# An antibody Fv against the Actinomyces molybdopterin synthase sulfur carrier subunit

Target, the molybdopterin synthase sulfur carrier subunit from Actinomyces: MSPTPPISIEVHYFAAAAEAAGRPQERLEVASGTTLAGLREALAGRGLEMATVVGVSTFLVNSLSTPSDSLTPLEEGDRVDVLPPFAGG

Starting Fv, numbered sequentially along each chain: VH: EVQLLESGPGLVKPSQTLSLTCTVSGGSISSRYYQWSWIRQHPGKGLEWIGYILSLVILVYNPSLKSRVAMSVDTSKNQFSLTLSSVTAADTAVYYCARFYTLDPGSQIWGQGTLVTVSS VL: DIQMTQSPSSLSASVGDRVTIACRASQSIKSYLNWYQQKPGKAPKLLIYAASNLQSGVPSRFSGSGSGTDFTLTISSVRPEDFATYFCQQDLGLSYTFGQGTKVDIK

Predicted complex (target, then binder):
Amino acid sequence: MSPTPPISIEVHYFAAAAEAAGRPQERLEVASGTTLAGLREALAGRGLEMATVVGVSTFLVNSLSTPSDSLTPLEEGDRVDVLPPFAGG
Amino acid sequence: EVQLLESGPGLVKPSQTLSLTCTVSGGSISSRYYQWSWIRQHPGKGLEWIGYILSLVILVYNPSLKSRVAMSVDTSKNQFSLTLSSVTAADTAVYYCARFYTLDPGSQIWGQGTLVTVSS
Amino acid sequence: DIQMTQSPSSLSASVGDRVTIACRASQSIKSYLNWYQQKPGKAPKLLIYAASNLQSGVPSRFSGSGSGTDFTLTISSVRPEDFATYFCQQDLGLSYTFGQGTKVDIK
Repeated sequence: MSPTPPISIEVHYFAAAAEAAGRPQERLEVASGTTLAGLREALAGRGLEMATVVGVSTFLVNSLSTPSDSLTPLEEGDRVDVLPPFAGG
Repeated sequence: EVQLLESGPGLVKPSQTLSLTCTVSGGSISSRYYQWSWIRQHPGKGLEWIGYILSLVILVYNPSLKSRVAMSVDTSKNQFSLTLSSVTAADTAVYYCARFYTLDPGSQIWGQGTLVTVSS
Repeated sequence: DIQMTQSPSSLSASVGDRVTIACRASQSIKSYLNWYQQKPGKAPKLLIYAASNLQSGVPSRFSGSGSGTDFTLTISSVRPEDFATYFCQQDLGLSYTFGQGTKVDIK
């Protein structure tokens, strides 16, 4: 039984993350109570390319740098940015 | 071994809501990275993916069904469920639940399927 | 949404024949293409994943090729147990889509 409806968030992918996702951004429906840590793990489950890039990326939630292991729940309408490290090194 | 079994009514009247539950045995639905999925097959036709819940976090629905479909998980019962509202005869199909894993596609598991008929 | 089109819709073959089934995507899906076999009353069974990788336990007479938009499943020498319906499926997009299927019948 699902006690609450899912929430809608926007995820924006940069550089190698956009290549892995196959798009620069997408709207995702996620289970209510999902944290950034949970989202990061779920994105890694979308495929090997995503798992690799997500594992090394920095995350912003609503333009604020957020630890990838944050346990603060995401909210309806949140924007998450996925920023892989600079490829040149 | 992990097994999936669909359950629900085999006959639903037009305009009603179709509800199906998939029970997972021999493994935990809380396992990470899995796509807990619903697929249907119309009589004499091909397969149509309905939607999945990825890692119990991300819900993805077939755009053609999105306005009528909802999916949920009950971890305490080790089950995931499908509802499809406002059904018509076009929703008559065999409904399968399945567990997919993109990092090891060979580990996918399908239920046996359950026929749902939409008829007056 | 990525549309998958199979051809032919059906074919007849004799045991020992080479069978080829085509699958075309409406846009590039790279190599994110799977092939399934389905027999009556059974759930689909994965044969090939990532366009060309043979699933464990699947006979070597099955092979897959292609990338981008055009893909092929080949059965080099059809056996009696291969008479079934075959589906391609893309898993690049958010939504998975299946081809309409190809029924392979005994001639």

All structures and binding effects described here were computed, and none was measured.

## Step 1: heavy L56→P

Introducing heavy L56→P was predicted to lower binding sharply against the starting design, which served as the first reference. Heavy L56, in CDR-H2, only grazed target A31, yet the proline variant could not be placed on the target with confidence. The loss of so slight a contact seemed too small a cause. Proline restricts the backbone and removes its amide hydrogen, so it may have distorted the loop next to heavy V57, whose backbone was hydrogen-bonded to that of target A31. The mutation was dropped.

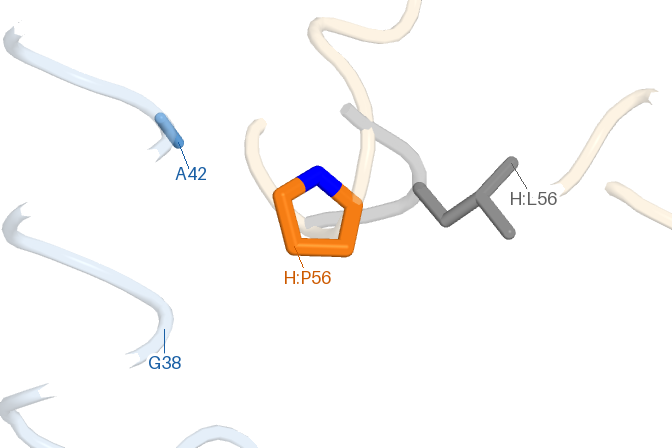
Heavy L56→P near target G38 and A42, with the old side chain in gray, the new one in orange and target residues in blue. Each close-up shows one of several predicted models, with close polar atoms joined by dashes; the text follows the consensus of the predictions, so the two can differ.

## Step 2: heavy I58→L

Heavy I58→L was expected to reduce affinity greatly. In the reference, this CDR-H2 isoleucine rested against target L28 and A42, between a strand and a helix. With leucine, no reliable binding arrangement emerged. The two residues are equal in size and similarly hydrophobic but branch at different carbons, which suggested that the site was sensitive to shape. Isoleucine stayed.

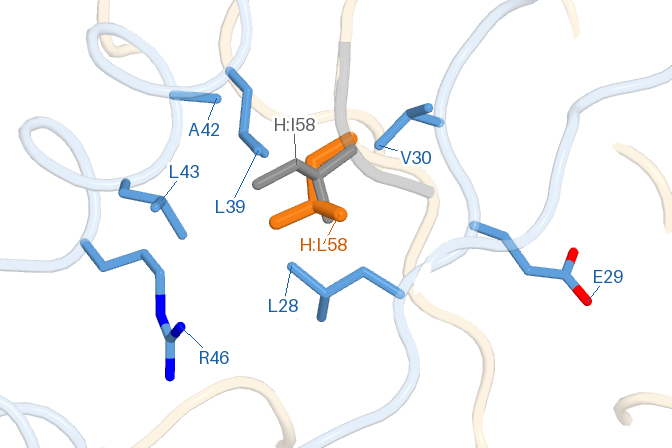
Heavy I58→L among target residues including L28, V30, L39 and A42.

## Step 3: heavy R32→E and heavy S55→L

The variant with heavy R32→E and S55→L behaved in the prediction as a severely compromised binder. Heavy R32 in CDR-H1 had formed a salt bridge with target E41, and heavy S55 in CDR-H2 had sat against target A42. The variant's position on the target was uncertain. Glutamate could have turned attraction to target E41 into repulsion, and leucine could have crowded the helix, but their effects could not be separated. Neither was kept.

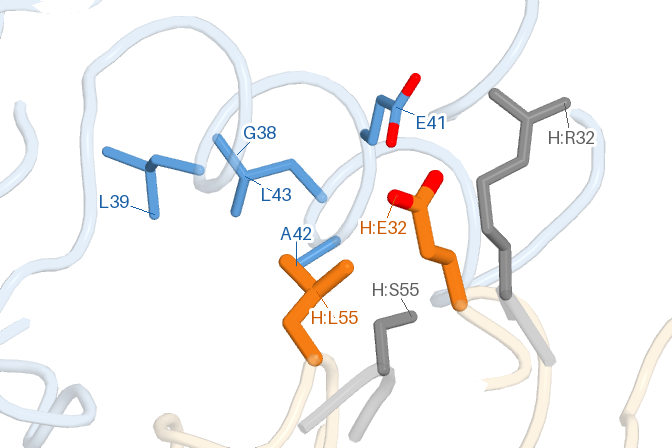
Heavy R32→E and S55→L, laid onto the earlier design's pose, near target helix residues including E41 and A42.

## Step 4: heavy P105→R

Heavy P105→R was likely an improvement in predicted binding. Neither proline nor arginine made a lasting contact with the target from this CDR-H3 position, so the contacts did not explain the gain. An indirect effect on the loop was possible, since nearby heavy T102 hydrogen-bonded to the backbone of target G45 and heavy L103 lay against target G47 and L48. The variant became the reference.

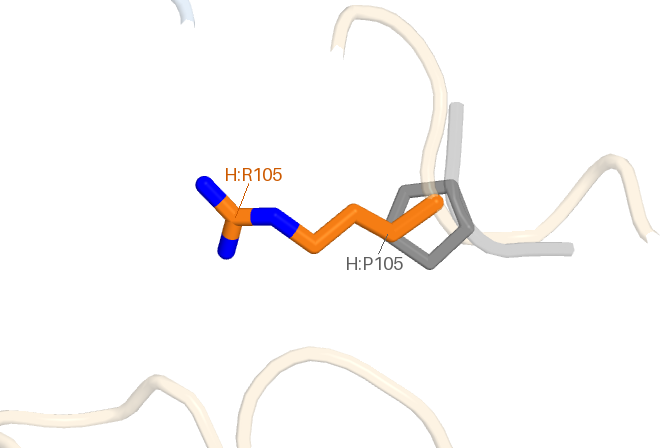
Heavy P105→R, with no target residue close enough to be drawn.

## Step 5: heavy I58→S

Heavy I58→S was evaluated next, and the result was modelled as a far looser binder than the reference. The isoleucine had been nestled against target L28, L39 and A42, whereas the serine variant gave no trustworthy complex. A small polar side chain was probably a poor match for this nonpolar patch. Together with the leucine result, this pointed to a need for hydrophobic bulk of a particular shape. The reference was unchanged.

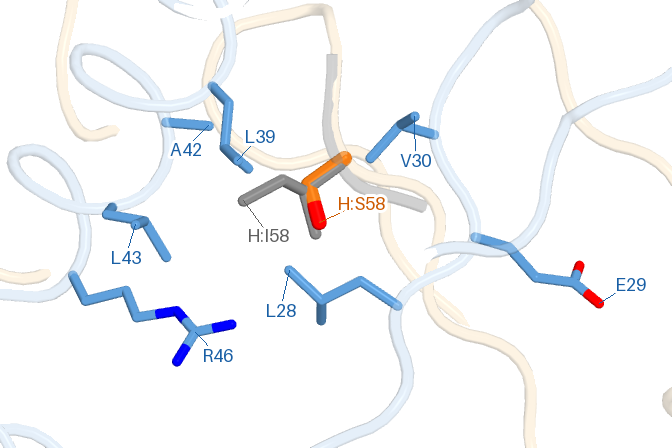
Heavy I58→S with surrounding target residues, including L28, L39, A42 and L43.

## Step 6: heavy S55→R

The predicted interaction of the heavy S55→R variant lost much of its strength against the reference. Serine had fitted against target A42, and with arginine the Fv had no well-defined placement. Although target E41 offered an opposite charge nearby, there may have been too little room for a long side chain so close to the helix. That reading also fitted the variant carrying leucine here in step 3. Serine was retained.

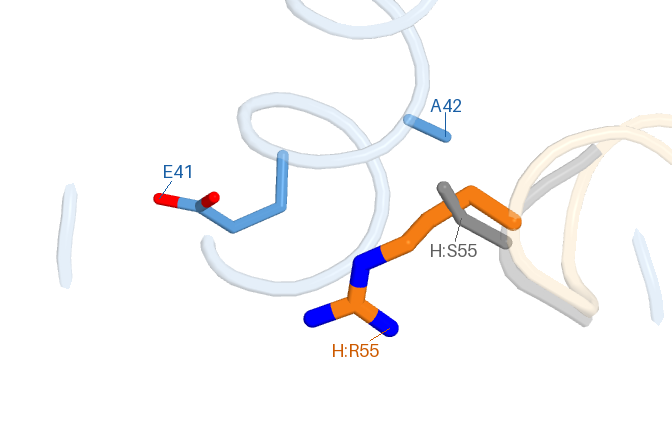
Heavy S55→R beside target E41 and A42.

## Step 7: light L94→A

Introducing light L94→A was predicted to leave binding about the same. The CDR-L3 leucine had leaned on target R23 and R46, while alanine made no persistent contact. Nonpolar contact with these flexible, charged side chains therefore appeared to contribute little. The mutation was not carried forward.

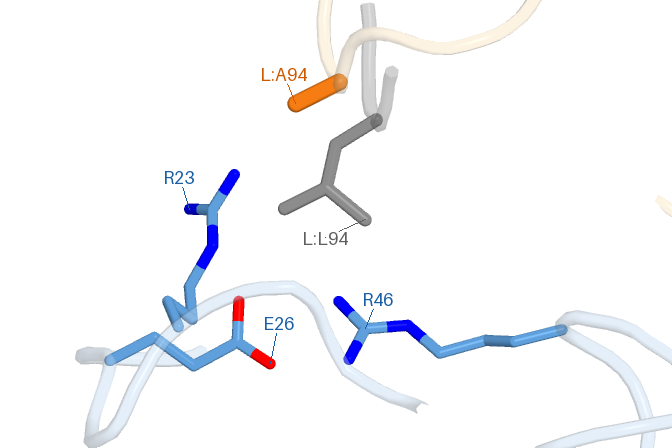
Light L94→A near target R23, E26 and R46.

## Step 8: heavy V57→T and heavy I58→T

Heavy V57→T and I58→T together were expected to lower affinity by a wide margin. Besides its backbone hydrogen bond to target A31, heavy V57 had touched target V30, T34 and A42, while heavy I58 had covered target L28, L39 and A42. The double mutant could not be positioned reliably. Threonine preserves branching at the beta carbon but brings a hydroxyl, which may have been costly to bury on this largely nonpolar surface. Neither mutation could be blamed individually, and both were discarded.

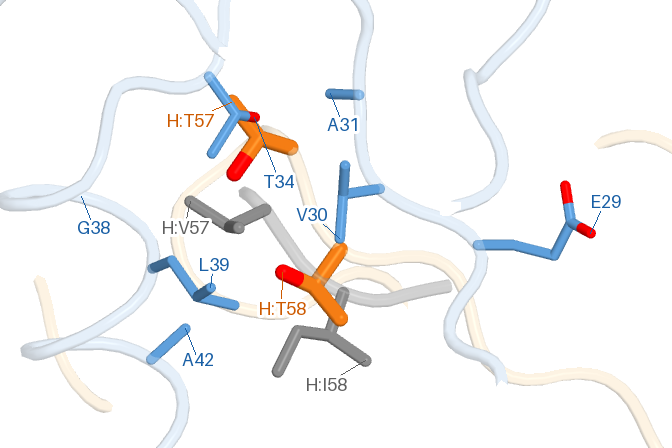
Heavy V57→T and I58→T, laid onto the earlier design's pose, with target residues including V30, A31, T34, L39 and A42.

## Step 9: light L94→H

Variant light L94→H behaved as an improved binder in the prediction. Histidine preserved the contacts that leucine had made with target R23 and R46 and added a hydrogen bond to target E26. Since alanine had shown the leucine side chain to be dispensable, the gain plausibly came from offering a polar partner to this charged patch. The variant became the reference, now carrying heavy P105→R and light L94→H.

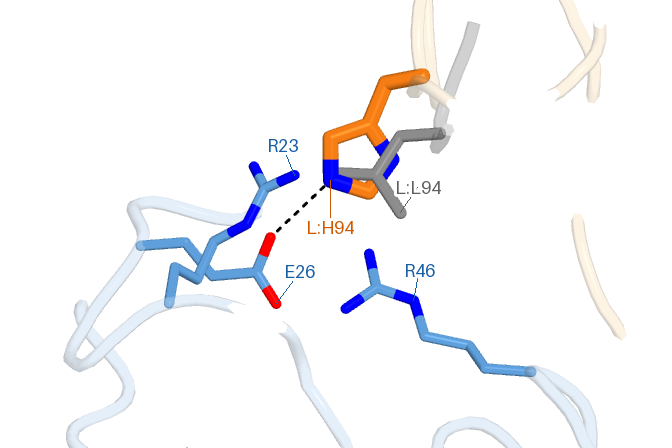
Light L94→H alongside target R23, E26 and R46.

## Step 10: heavy V57→F and heavy L59→R

The pairing of heavy V57→F and L59→R was likely a major setback for predicted binding. In the reference, the backbones of heavy V57 and L59 were hydrogen-bonded to those of target A31 and E29, respectively, and both residues touched target V30. No dependable bound structure was obtained for the variant. Phenylalanine may have overfilled the space by target T34 and A42, or arginine may have suited the strand less well than leucine despite the nearby glutamate. The step did not distinguish these causes, and both mutations were dropped.

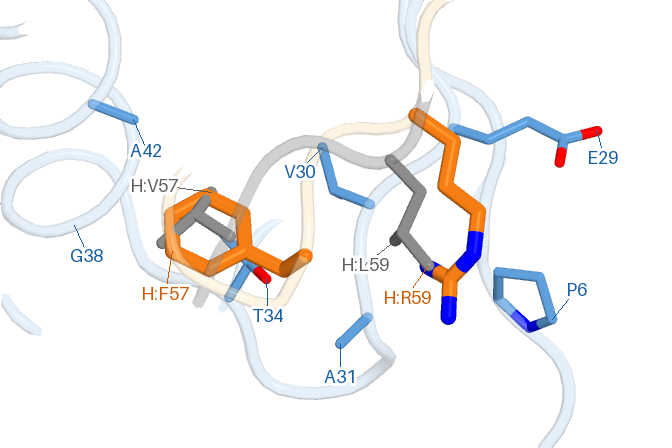
Heavy V57→F and L59→R near target residues including E29, V30, A31, T34 and A42.

## Step 11: heavy Y33→R and heavy I58→V

Heavy Y33→R and I58→V were evaluated together, and the result was computed to be a looser binder than the reference. In CDR-H1, arginine maintained the tyrosine's contacts with target A44 and G45 and added a salt bridge to target E41. Valine, however, reached only target L28, where isoleucine had also reached L39, A42 and L43. Heavy L54 lost its contact with target R46 as well.

Reduced contact with the helix may have outweighed the new salt bridge, although neither mutation was tested alone. The reference stood.

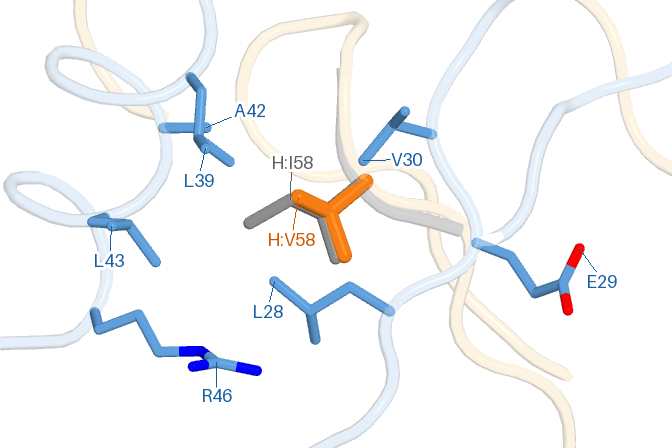
Heavy I58→V among target residues including L28, L39, A42, L43 and R46.

## Step 12: heavy S31→N

The modelled interaction of the heavy S31→N variant gained strength over the reference. Neither serine nor asparagine engaged the target consistently from this CDR-H1 position, but other contacts shifted. Heavy R32 gained contact with target A44 and G45, heavy S72 reached target P3, and heavy Y33 let go of target A44. The benefit may have come from a small rearrangement that seated heavy R32 more closely on the helix. The mutation joined the reference.

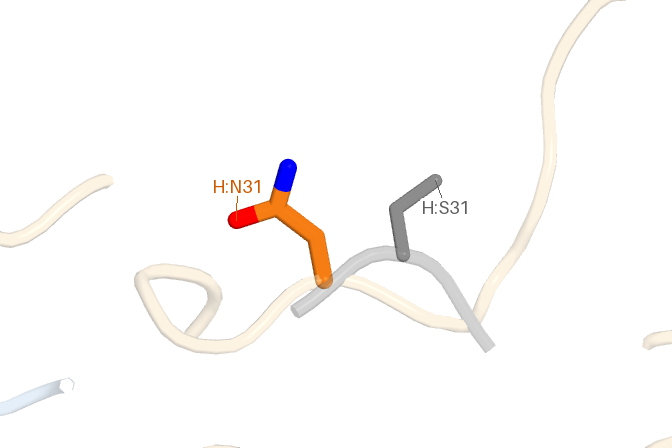
Heavy S31→N, with no target residue near enough to appear.

## Step 13: light K30→D and light S95→A

Introducing light K30→D and S95→A was predicted to raise binding. Neither position, in CDR-L1 and CDR-L3 respectively, held a stable contact with the target before or after, so the contacts left the result unexplained. One mutation reversed a charge and the other removed a hydroxyl next to light H94, but neither could be credited on its own. Both were carried into the new reference.

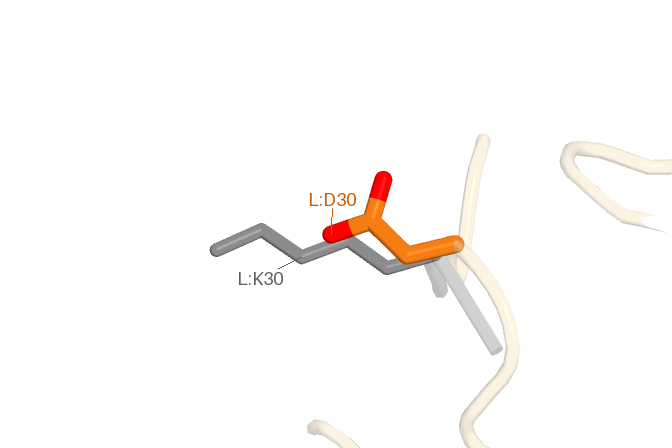
Light K30→D, with no target residue within drawing distance.

## Step 14: heavy L59→N

Heavy L59→N was expected to lower affinity severely. Asparagine kept the backbone hydrogen bond and the contact with target E29, but lost leucine's contacts with target P6 and V30. Elsewhere, heavy S55 gained a hydrogen bond to the backbone of target A42, and light H94 recovered a contact with target R23 that the reference no longer showed. These gains did not compensate, which suggested that the backbone pairing needed the support of a nonpolar side chain. Leucine stayed.

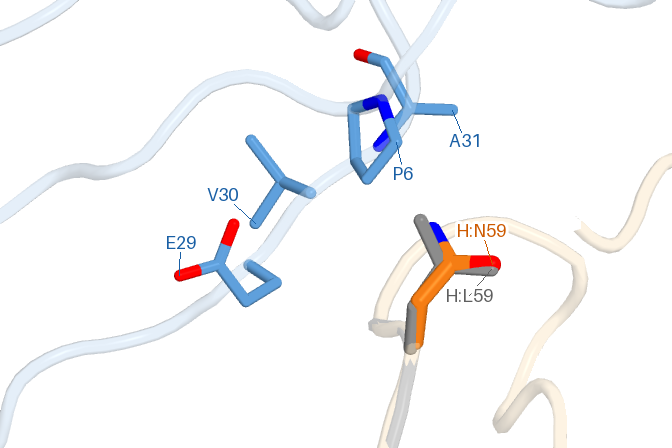
Heavy L59→N beside target P6, E29, V30 and A31.

## Step 15: heavy Y33→I

Variant heavy Y33→I behaved as a badly compromised binder in the prediction. Tyrosine had lain against target G45, whereas isoleucine found no regular partner, and neighbouring heavy R32 lost its contacts with target A44 and G45. A new contact between heavy V57 and target G38, and a hydrogen bond between light H94 and target R46, did not make up the difference.

Glycine leaves the helix backbone exposed. Tyrosine and, in step 11, arginine both reached that surface, so the shorter, beta-branched isoleucine probably lacked the necessary length or flat shape. The mutation was dropped.

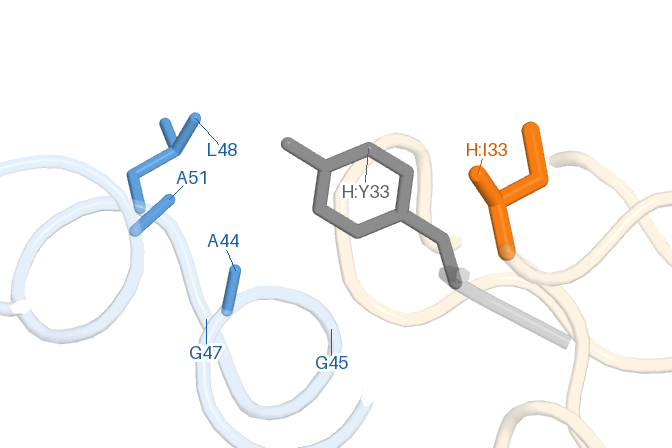
Heavy Y33→I near target A44, G45, G47, L48 and A51.

## Step 16: heavy Y61→R

Heavy Y61→R was likely a wash for predicted binding. The CDR-H2 tyrosine had only brushed target P6, while arginine formed a salt bridge with target E29. Heavy L59 exchanged contact with target P6 for A31, and heavy R32 added close contact with target E41. The salt bridge may have repaid little more than the cost of drawing its charges out of water. The reference was retained.

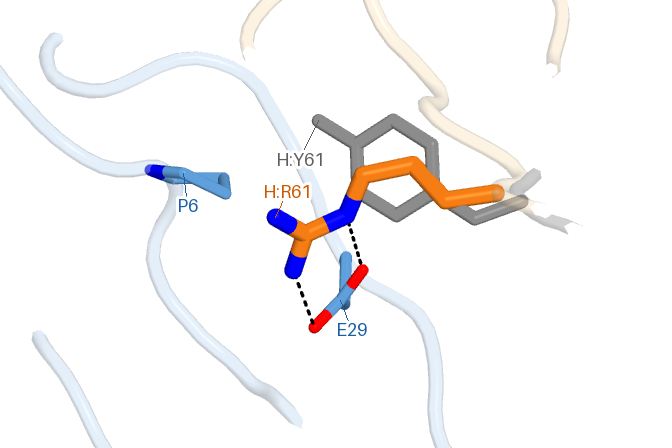
Heavy Y61→R next to target P6 and E29.

## The resulting design

The best design was the reference established in step 13, which was predicted to bind far better than the starting Fv. It carried heavy S31→N and P105→R with light K30→D, L94→H and S95→A.

Final Fv: VH: EVQLLESGPGLVKPSQTLSLTCTVSGGSISNRYYQWSWIRQHPGKGLEWIGYILSLVILVYNPSLKSRVAMSVDTSKNQFSLTLSSVTAADTAVYYCARFYTLDRGSQIWGQGTLVTVSS VL: DIQMTQSPSSLSASVGDRVTIACRASQSIDSYLNWYQQKPGKAPKLLIYAASNLQSGVPSRFSGSGSGTDFTLTISSVRPEDFATYFCQQDLGHAYTFGQGTKVDIK

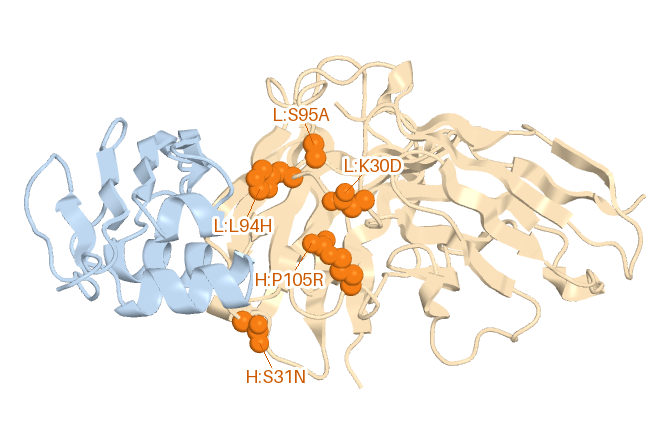
The whole final complex, with the target in pale blue, the binder in pale orange and side chains that differ from the start as orange spheres.

## What the predictions favored for this target

The final interface was modelled with confidence and rested on the heavy chain, chiefly CDR-H2. Heavy V57 and L59 made backbone hydrogen bonds with target A31 and E29, and together with heavy I58 they covered a largely nonpolar surface that included target P6, L28, V30 and A42. The predictions favored valine at heavy 57, isoleucine in particular at heavy 58, and leucine at heavy 59, although the valine was only ever changed alongside another residue. They also favored a small serine at heavy 55 and leucine over proline at heavy 56.

Along the target helix, the favored arrangement paired the positive charge of heavy R32 with target E41 and laid the long, flat heavy Y33 against target G45. Heavy L54, T102 and L103 completed the contact with target G45 through L48, but alternatives to them were not tested.

The predicted gains all came from outside this core. Histidine was favored at light 94, although its contacts did not persist in the final model, and the other retained mutations made no steady contact with the target. Added salt bridges did not by themselves signal a better design. Overall, the predictions favored varying the surrounding loop positions while preserving the core, and avoiding proline, extra bulk or new polar side chains in heavy 55 through 59.